Minibinder variants against a MazG-like nucleotide pyrophosphohydrolase

The target is the MazG-like nucleotide pyrophosphohydrolase from Emilbogenvirinae.

Target sequence: MNTPNRVRLDLISSTAQLIGMDVDEYRTAKALQAAFGEADFTVYVSAVTSMARGYVDALCWTQRAYDDDNADADLTLSDLGYGYDDLHPGTRARIIGELVALITAHPLAVRMYGANRRYSGCKGDAWSHFGHDYLLTRDGHGAGFWDRGLGDLGDYLTDIAKTMGEHDELSRDFDDPDNRLTDGETPR

Starting binder: MSFRKLLKKALKYLGFSESVIEQVLDMRKEGKIPESEQKFFLRLAKKYMRENGDDDDIDDLDFDDD

This is the structural model for those sequences.
Amino acid sequence: MNTPNRVRLDLISSTAQLIGMDVDEYRTAKALQAAFGEADFTVYVSAVTSMARGYVDALCWTQRAYDDDNADADLTLSDLGYGYDDLHPGTRARIIGELVALITAHPLAVRMYGANRRYSGCKGDAWSHFGHDYLLTRDGHGAGFWDRGLGDLGDYLTDIAKTMGEHDELSRDFDDPDNRLTDGETPR
Amino acid sequence: MSFRKLLKKALKYLGFSESVIEQVLDMRKEGKIPESEQKFFLRLAKKYMRENGDDDDIDDLDFDDD
């Protein structure tokens, strides 16, 4: 495809609208499809969504919900019912973009993780477990890629994740009941 | 042996399917796979070949080990 980038972006937006997909999610899925060489676009949509859901699940169950009623309790955002579907669209796009960048930089490691990660008896699929392990590893929560029986692959992924720095804590947006979580850019 | 053939052999030894290997080699031709990752998987395959007694292929594998 040798069309100008603006024309290609217009086609992506139109296709996303026709299949009922958020434009940023579609763009991320197409980038992921290209990085993995997967022919089936719906496989990419499922994979990027699962990975982002696992990543945000880890963010929400590892982050305490600081407020006056929860100051001394171990209640997390997850305990209070926050999750992926509460993200502002911009926050979701930035998280998906970070995951796509990781996968684009390390496509072999991610594919080998998918082939070797055991998760029998656990909720989710290989992609959701990747996102979950990545968050736990990068934020230093005492579990992560190294404890999943992956041997040298686990050590390799651990080193990658630790160079990325910690994810900024999510902020609750009490003024937006449809998008209750944002990535720290709260006006007040 | 060409680097492409070495990487293909390494990925096969590590358990990647033929279709995934073909996709990876196409991505490599397009410059979409970091050299450091390619070298990691060559090194990993070499390590496992030594551990399993498959030494005949080890001399063909090359990697930058820092």

All structures and changes in binding described here are computed predictions, not experimental observations.

The first design makes the swap Phe16→Tyr in the starting binder, where this loop residue rests against target Arg111 and Met112. Following the swap, the predicted complex is less stable. No reliable pose emerges, so contacts cannot show why the added hydroxyl is unwelcome here. The starting binder remains the current lead.

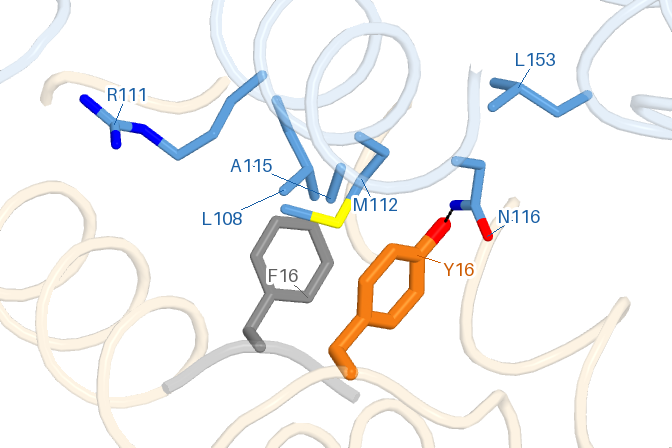
Phe16→Tyr near target Arg111 and Met112, with the old side chain gray, the new one orange and target residues blue. In every panel, a dashed line is a polar contact in that particular model; some don't hold up in repeat predictions, and the text doesn't count them.

The next design is Leu11→Phe + Phe16→Asn + Tyr48→Leu. Beyond the Phe16 contacts, Leu11 in helix 1 grazes target Leu108, and Tyr48 in helix 3 grazes target Asp152. The computed verdict is a loss against the current lead. The binder cannot be placed with confidence. A small, polar asparagine may be a poor substitute for the ring, but the swaps are not tested separately.

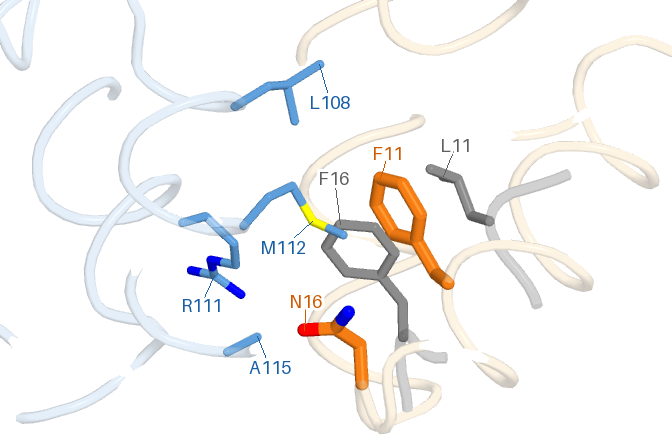
Phe16→Asn and Leu11→Phe beside target Leu108, Arg111 and Met112.

In Ser19→Asp + Gln23→Ala + Ile33→Met, two swaps fall in helix 2, where Ser19 has no lasting contact and Gln23 hydrogen-bonds to target Arg111. Ile33, in the following loop, lies against target Pro107 and Leu108. This binder is predicted to bind far more tightly, and it becomes the current lead with all three swaps.

The pose shifts: Asp19 brushes target Gln33, Ala23 meets target Lys30, and Met33 keeps the isoleucine's partners. Binder Leu11 and Phe16 now pack against target Leu108 and binder Val20 against target Ala34, while binder Met27 leaves target Phe36. A smaller residue at binder position 23 may let helix 2 settle differently, though no single swap can be credited.

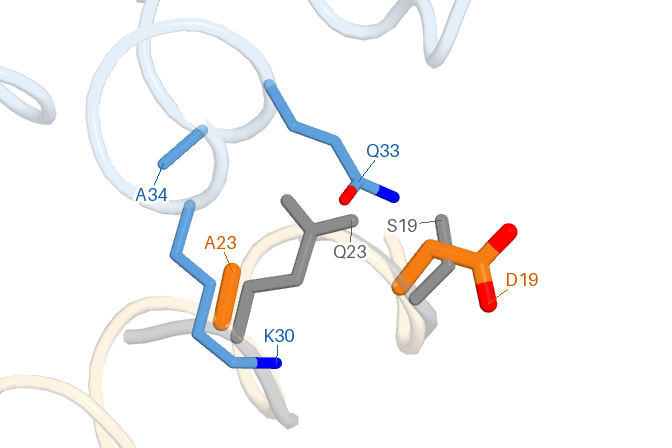
Gln23→Ala and Ser19→Asp by target Lys30, Gln33 and Ala34, with the old binder overlaid on the new pose.

Asp26→Glu + Met27→Leu + Phe40→Ile alters helices 2 and 3. Asp26 forms a salt bridge with target Lys30, Met27 touches target Lys30, Ala31 and Pro107, and Phe40 lies on target Asp152 and Tyr156. Carrying these swaps, the binder forms a modelled interaction far weaker than that of the current lead.

Glu26 keeps the salt bridge and adds a hydrogen bond to target Tyr26, and Ile40 touches target Leu153 and Tyr156. However, Leu27 reaches only target Lys30, binder Leu11 and Phe16 both lose target Leu108, and Phe16 also loses target Met112. The lost nonpolar packing probably outweighs the additions, which include a salt bridge from binder Arg43 to target Asp152.

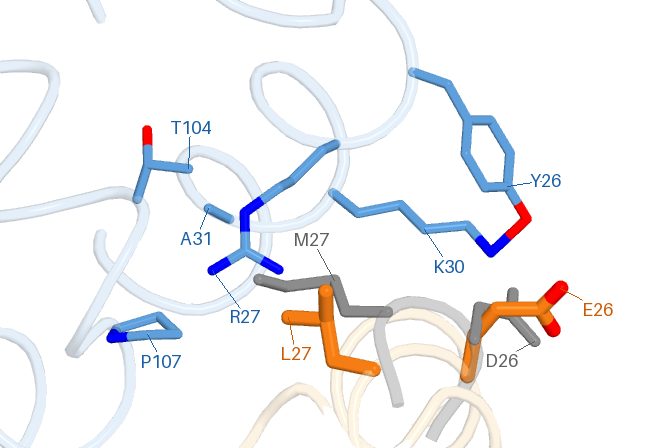
Met27→Leu and Asp26→Glu among target Tyr26, Lys30, Ala31 and Pro107.

Phe16→Val + Glu30→Asp + Phe40→Tyr comes next. In the current lead, Phe16 covers target Leu108, Arg111 and Met112, Glu30 in helix 2 touches target Arg27, and Phe40 meets target Asp152 and Tyr156. The prediction is a poorer binder than the current lead. In a shifted pose, Val16 only skims target Met112 and Asn116, and Asp30 has no steady partner. Tyr40 stays on target Tyr156 and hydrogen-bonds to the backbone of target Leu153. The two shortened side chains may give up more than that bond returns.

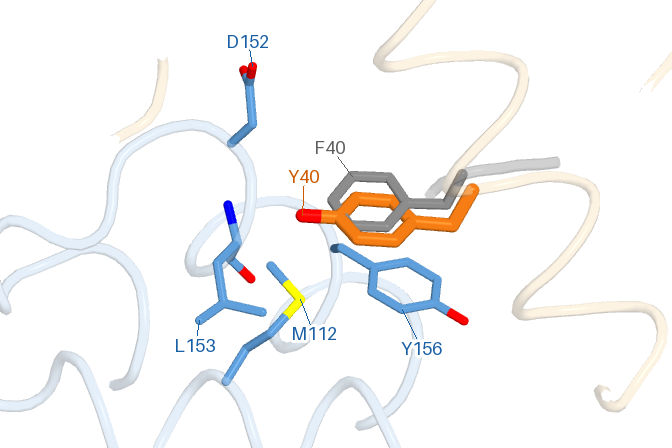
Phe40→Tyr with target Asp152, Leu153 and Tyr156.

Phe16→Tyr + Met27→Leu + Leu44→Phe revisits the ring on target Leu108, Arg111 and Met112 and the methionine on target Lys30, Ala31 and Pro107. Leu44, in helix 3, contacts target Met112 and Asp152. After these swaps, the computed complex is much less stable than the current lead's. It has no dependable pose. Both designs with Leu27 fare badly, suggesting that a branched side chain cannot match methionine's reach, although neither isolates that swap.

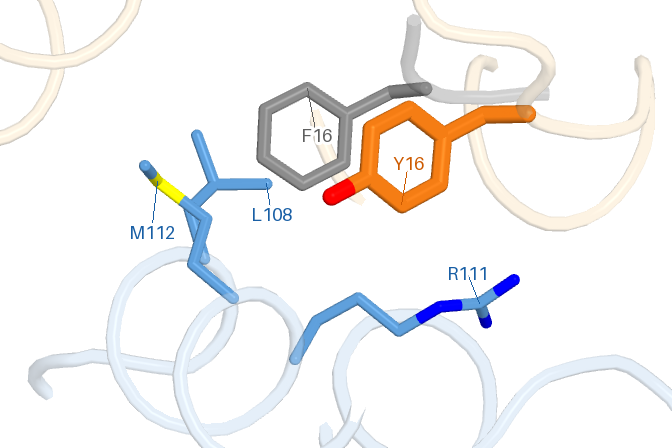
Phe16→Tyr alongside target Leu108, Arg111 and Met112.

Glu37→Asp shortens a helix 3 side chain by one carbon. Glu37 nestles against target His106, Leu108 and Tyr156, with hydrogen bonds to His106, Tyr156 and the backbone of target Leu108 and Ala109. The predicted verdict is a large loss. Asp37 still bonds to target His106 and Tyr156 but loses the backbone bonds. Packing also disappears between binder Met33 and target Pro107, and between binder Lys47 and target Asp152. Since the charge is unchanged, length is the likely issue: glutamate can reach the backbone NH groups exposed at the start of a target helix.

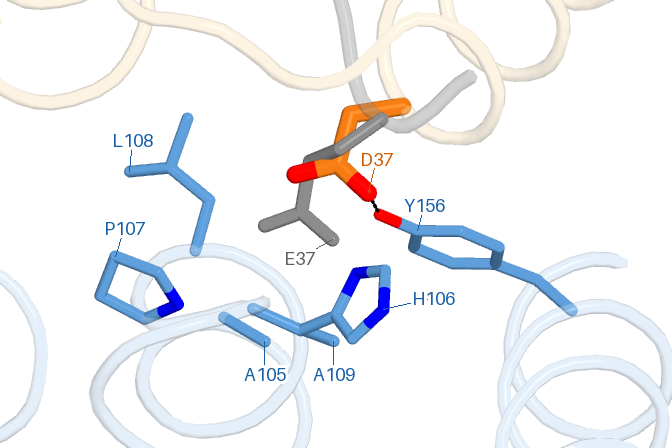
Glu37→Asp with target His106, Leu108, Ala109 and Tyr156.

Leu11→Val changes the helix 1 residue that leans on target Leu108. This binder is expected to bind far more loosely than the current lead. Its placement is uncertain. Valine is shorter and less suited to helices than leucine, so it may disturb the binder's own fold as well as that contact.

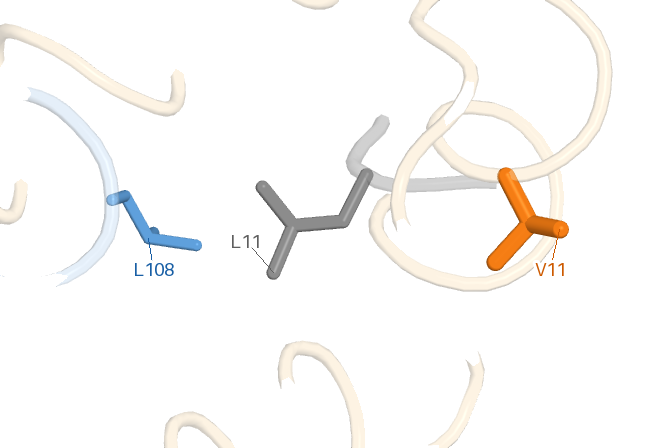
Leu11→Val near target Leu108, with the variant superimposed on the earlier design's pose.

Met27→Ser + Glu30→Arg + Glu37→Arg replaces the methionine spanning target Lys30, Ala31 and Pro107, the glutamate on target Arg27, and the glutamate bonded to the target backbone. With these swaps, the predicted interaction is far weaker than the current lead's. No clear binding arrangement results. Arginine cannot accept hydrogen bonds as Glu37 does, which is one plausible cause among the three changes.

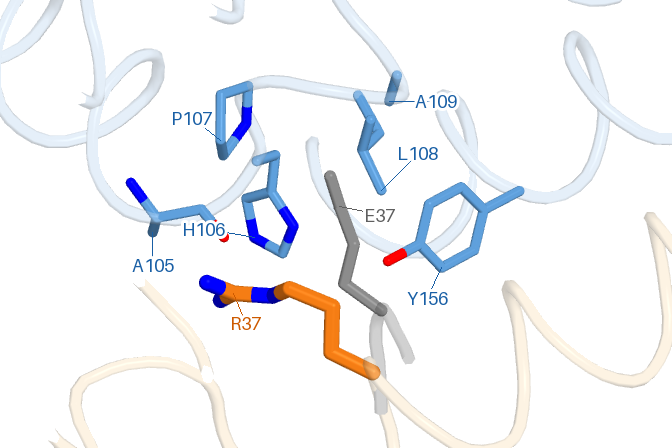
Glu37→Arg near target His106, Leu108 and Tyr156, with the variant placed in the earlier design's pose.

Phe16→Trp + Asp26→Tyr + Glu37→Trp affects the packing around target Met112, the salt bridge to target Lys30 and the hydrogen bonds around target Leu108, respectively. The design is predicted to be a much poorer binder than the current lead. Without a trustworthy pose, crowding by the large rings cannot be distinguished from the removal of two carboxylates.

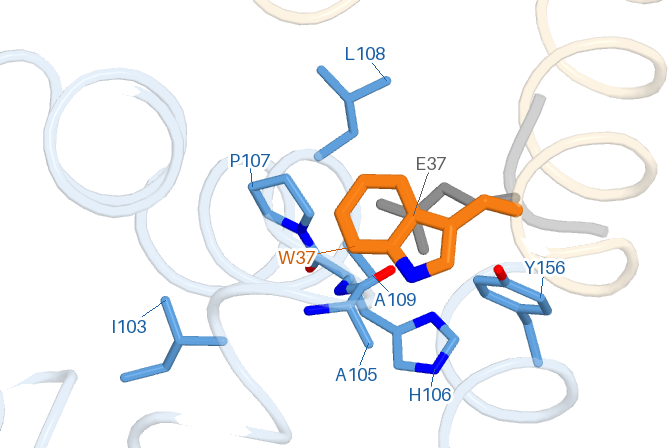
Glu37→Trp by target His106, Ala109 and Tyr156, with the variant overlaid on the earlier design's pose.

In Phe16→Leu + Glu30→Leu + Phe41→Leu, the outgoing Phe41 of helix 3 sits against target Leu108, Ala109 and Met112. Phe16 shares that leucine and methionine, and Glu30 touches target Arg27. Following the swaps, the modelled complex is far less stable than the current lead's. The new contacts cannot be assigned, but removing two rings from one hydrophobic patch may leave it poorly covered.

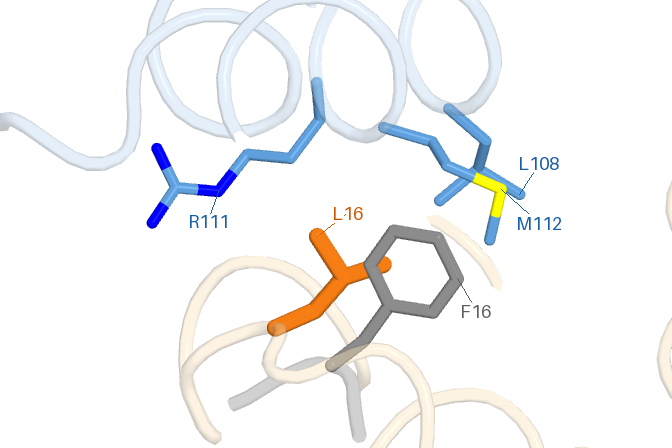
Phe16→Leu near target Leu108, Arg111 and Met112, with the variant set onto the earlier design's pose.

Phe16→Tyr is now made alone in the current lead, which carries Asp19, Ala23 and Met33 and whose Phe16 contacts target Leu108, Arg111 and Met112. The computed verdict is a gain, and this design becomes the current lead.

The pose moves, and Tyr16 lies against target Met112 and Asn116. Binder Met27 gains target Leu108, binder Pro34 gains target Pro107, and binder Ser36 hydrogen-bonds to target His106, while binder Leu11, Val20 and Ala23 give up their earlier packing. The same swap is unfavorable in the starting binder, so its value depends on the surrounding sequence. The three intervening swaps may allow a pose that accommodates the ring's polar tip.

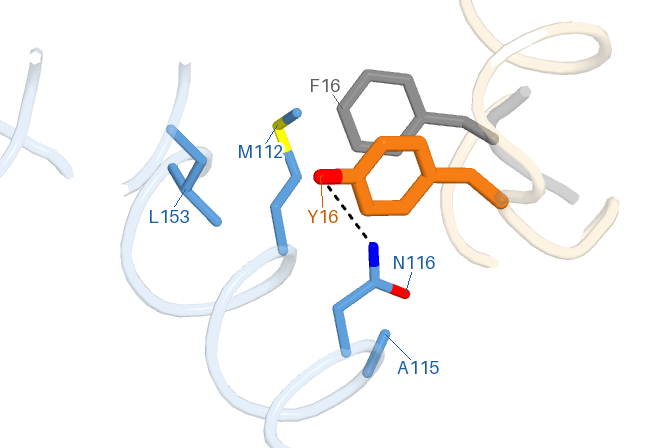
Phe16→Tyr with target Met112 and Asn116, the old binder superimposed on the new pose.

Met27→Glu + Glu37→Ile + Lys47→Arg follows. Met27 now touches target Ala34, Pro107 and Leu108, Glu37 retains its bonds to the target backbone, and Lys47 in helix 3 pairs with target Asp152. This binder is predicted to hold the target much more loosely than the current lead. No pose is convincing. Likely liabilities are a charge facing a nonpolar patch and an isoleucine side chain unable to form hydrogen bonds.

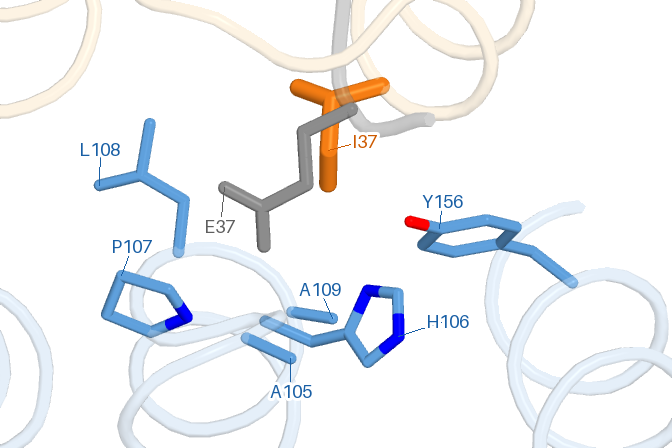
Glu37→Ile among target His106, Leu108, Ala109 and Tyr156.

In Asp19→Ser + Ser36→Glu + Leu42→Lys, the outgoing Asp19 forms a salt bridge with target Arg111. In helix 3, Ser36 hydrogen-bonds to target His106 and Tyr156, and Leu42 has no regular contact. Carrying these swaps, the binder has a computed interaction that roughly matches that of the current lead, which is kept. Ser19 and Glu36 only brush the former partners, and Lys42 stays off the target. Those polar contacts may contribute little, unless the swaps offset one another.

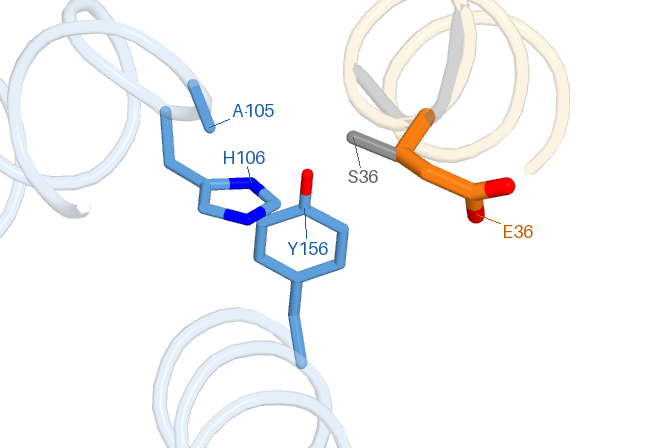
Ser36→Glu beside target Ala105, His106 and Tyr156.

Lys32→Leu + Leu42→Met + Asp54→Leu changes a loop lysine that just reaches target Tyr26, plus residues in helices 3 and 4 with no persistent target contact. The prediction is a better binder than the current lead, and all three swaps are kept. Leu32 packs against target Ile12 and Lys30, Met42 and Leu54 remain off the interface, and binder Met27 loses target Pro107. The added nonpolar contact is a plausible reason, but indirect effects of the other swaps cannot be excluded.

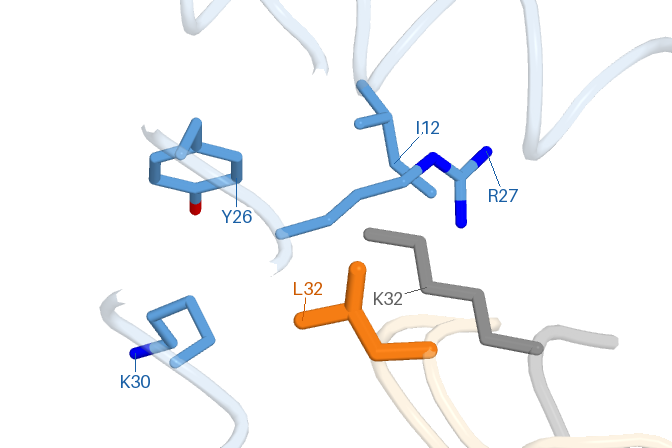
Lys32→Leu with target Ile12, Tyr26 and Lys30.

This design is the best overall, with a confidently modelled interface and far stronger predicted binding than the start. It carries Phe16→Tyr + Ser19→Asp + Gln23→Ala + Lys32→Leu + Ile33→Met + Leu42→Met + Asp54→Leu.

Final binder: MSFRKLLKKALKYLGYSEDVIEAVLDMRKEGLMPESEQKFFMRLAKKYMRENGLDDDIDDLDFDDD

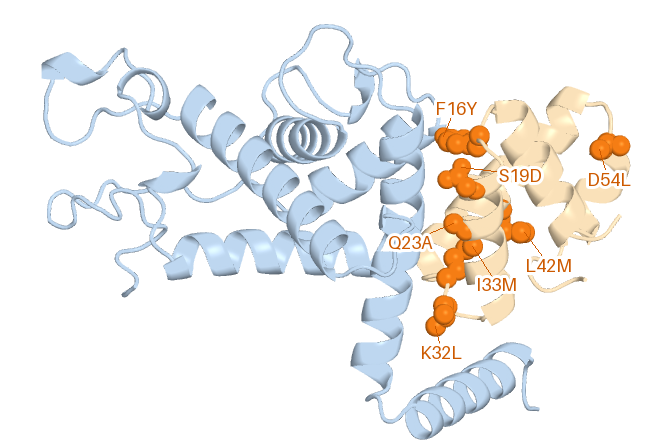
The whole final complex, with the target pale blue, the binder pale orange and side chains that differ from the start as orange spheres.

The predictions favor a binder that combines a precisely placed carboxylate with broad hydrophobic cover. The clearest preference is glutamate at binder position 37, long enough to bond to the backbone of target Leu108 and Ala109. Around it, binder Val24, Met27, Met33 and Phe41 cover target Leu108, while the rings of binder Tyr16, Phe40 and Phe41 cover target Met112. Tyrosine at binder position 16 is favored only in the background with Asp19, Ala23 and Met33. Leucine is preferred to valine at binder position 11, and leucine at 32 appears to extend the packing to target Ile12.

Salt bridges to target Arg8, Lys30, Arg111 and Asp152 complete the modelled interface, though the one to Arg111 seems dispensable. The predictions argue against shortening or replacing binder Glu37 and, on the evidence of combined swaps only, against shrinking the binder's rings at 16, 40 and 41 or exchanging Met27 for a branched, small or charged residue.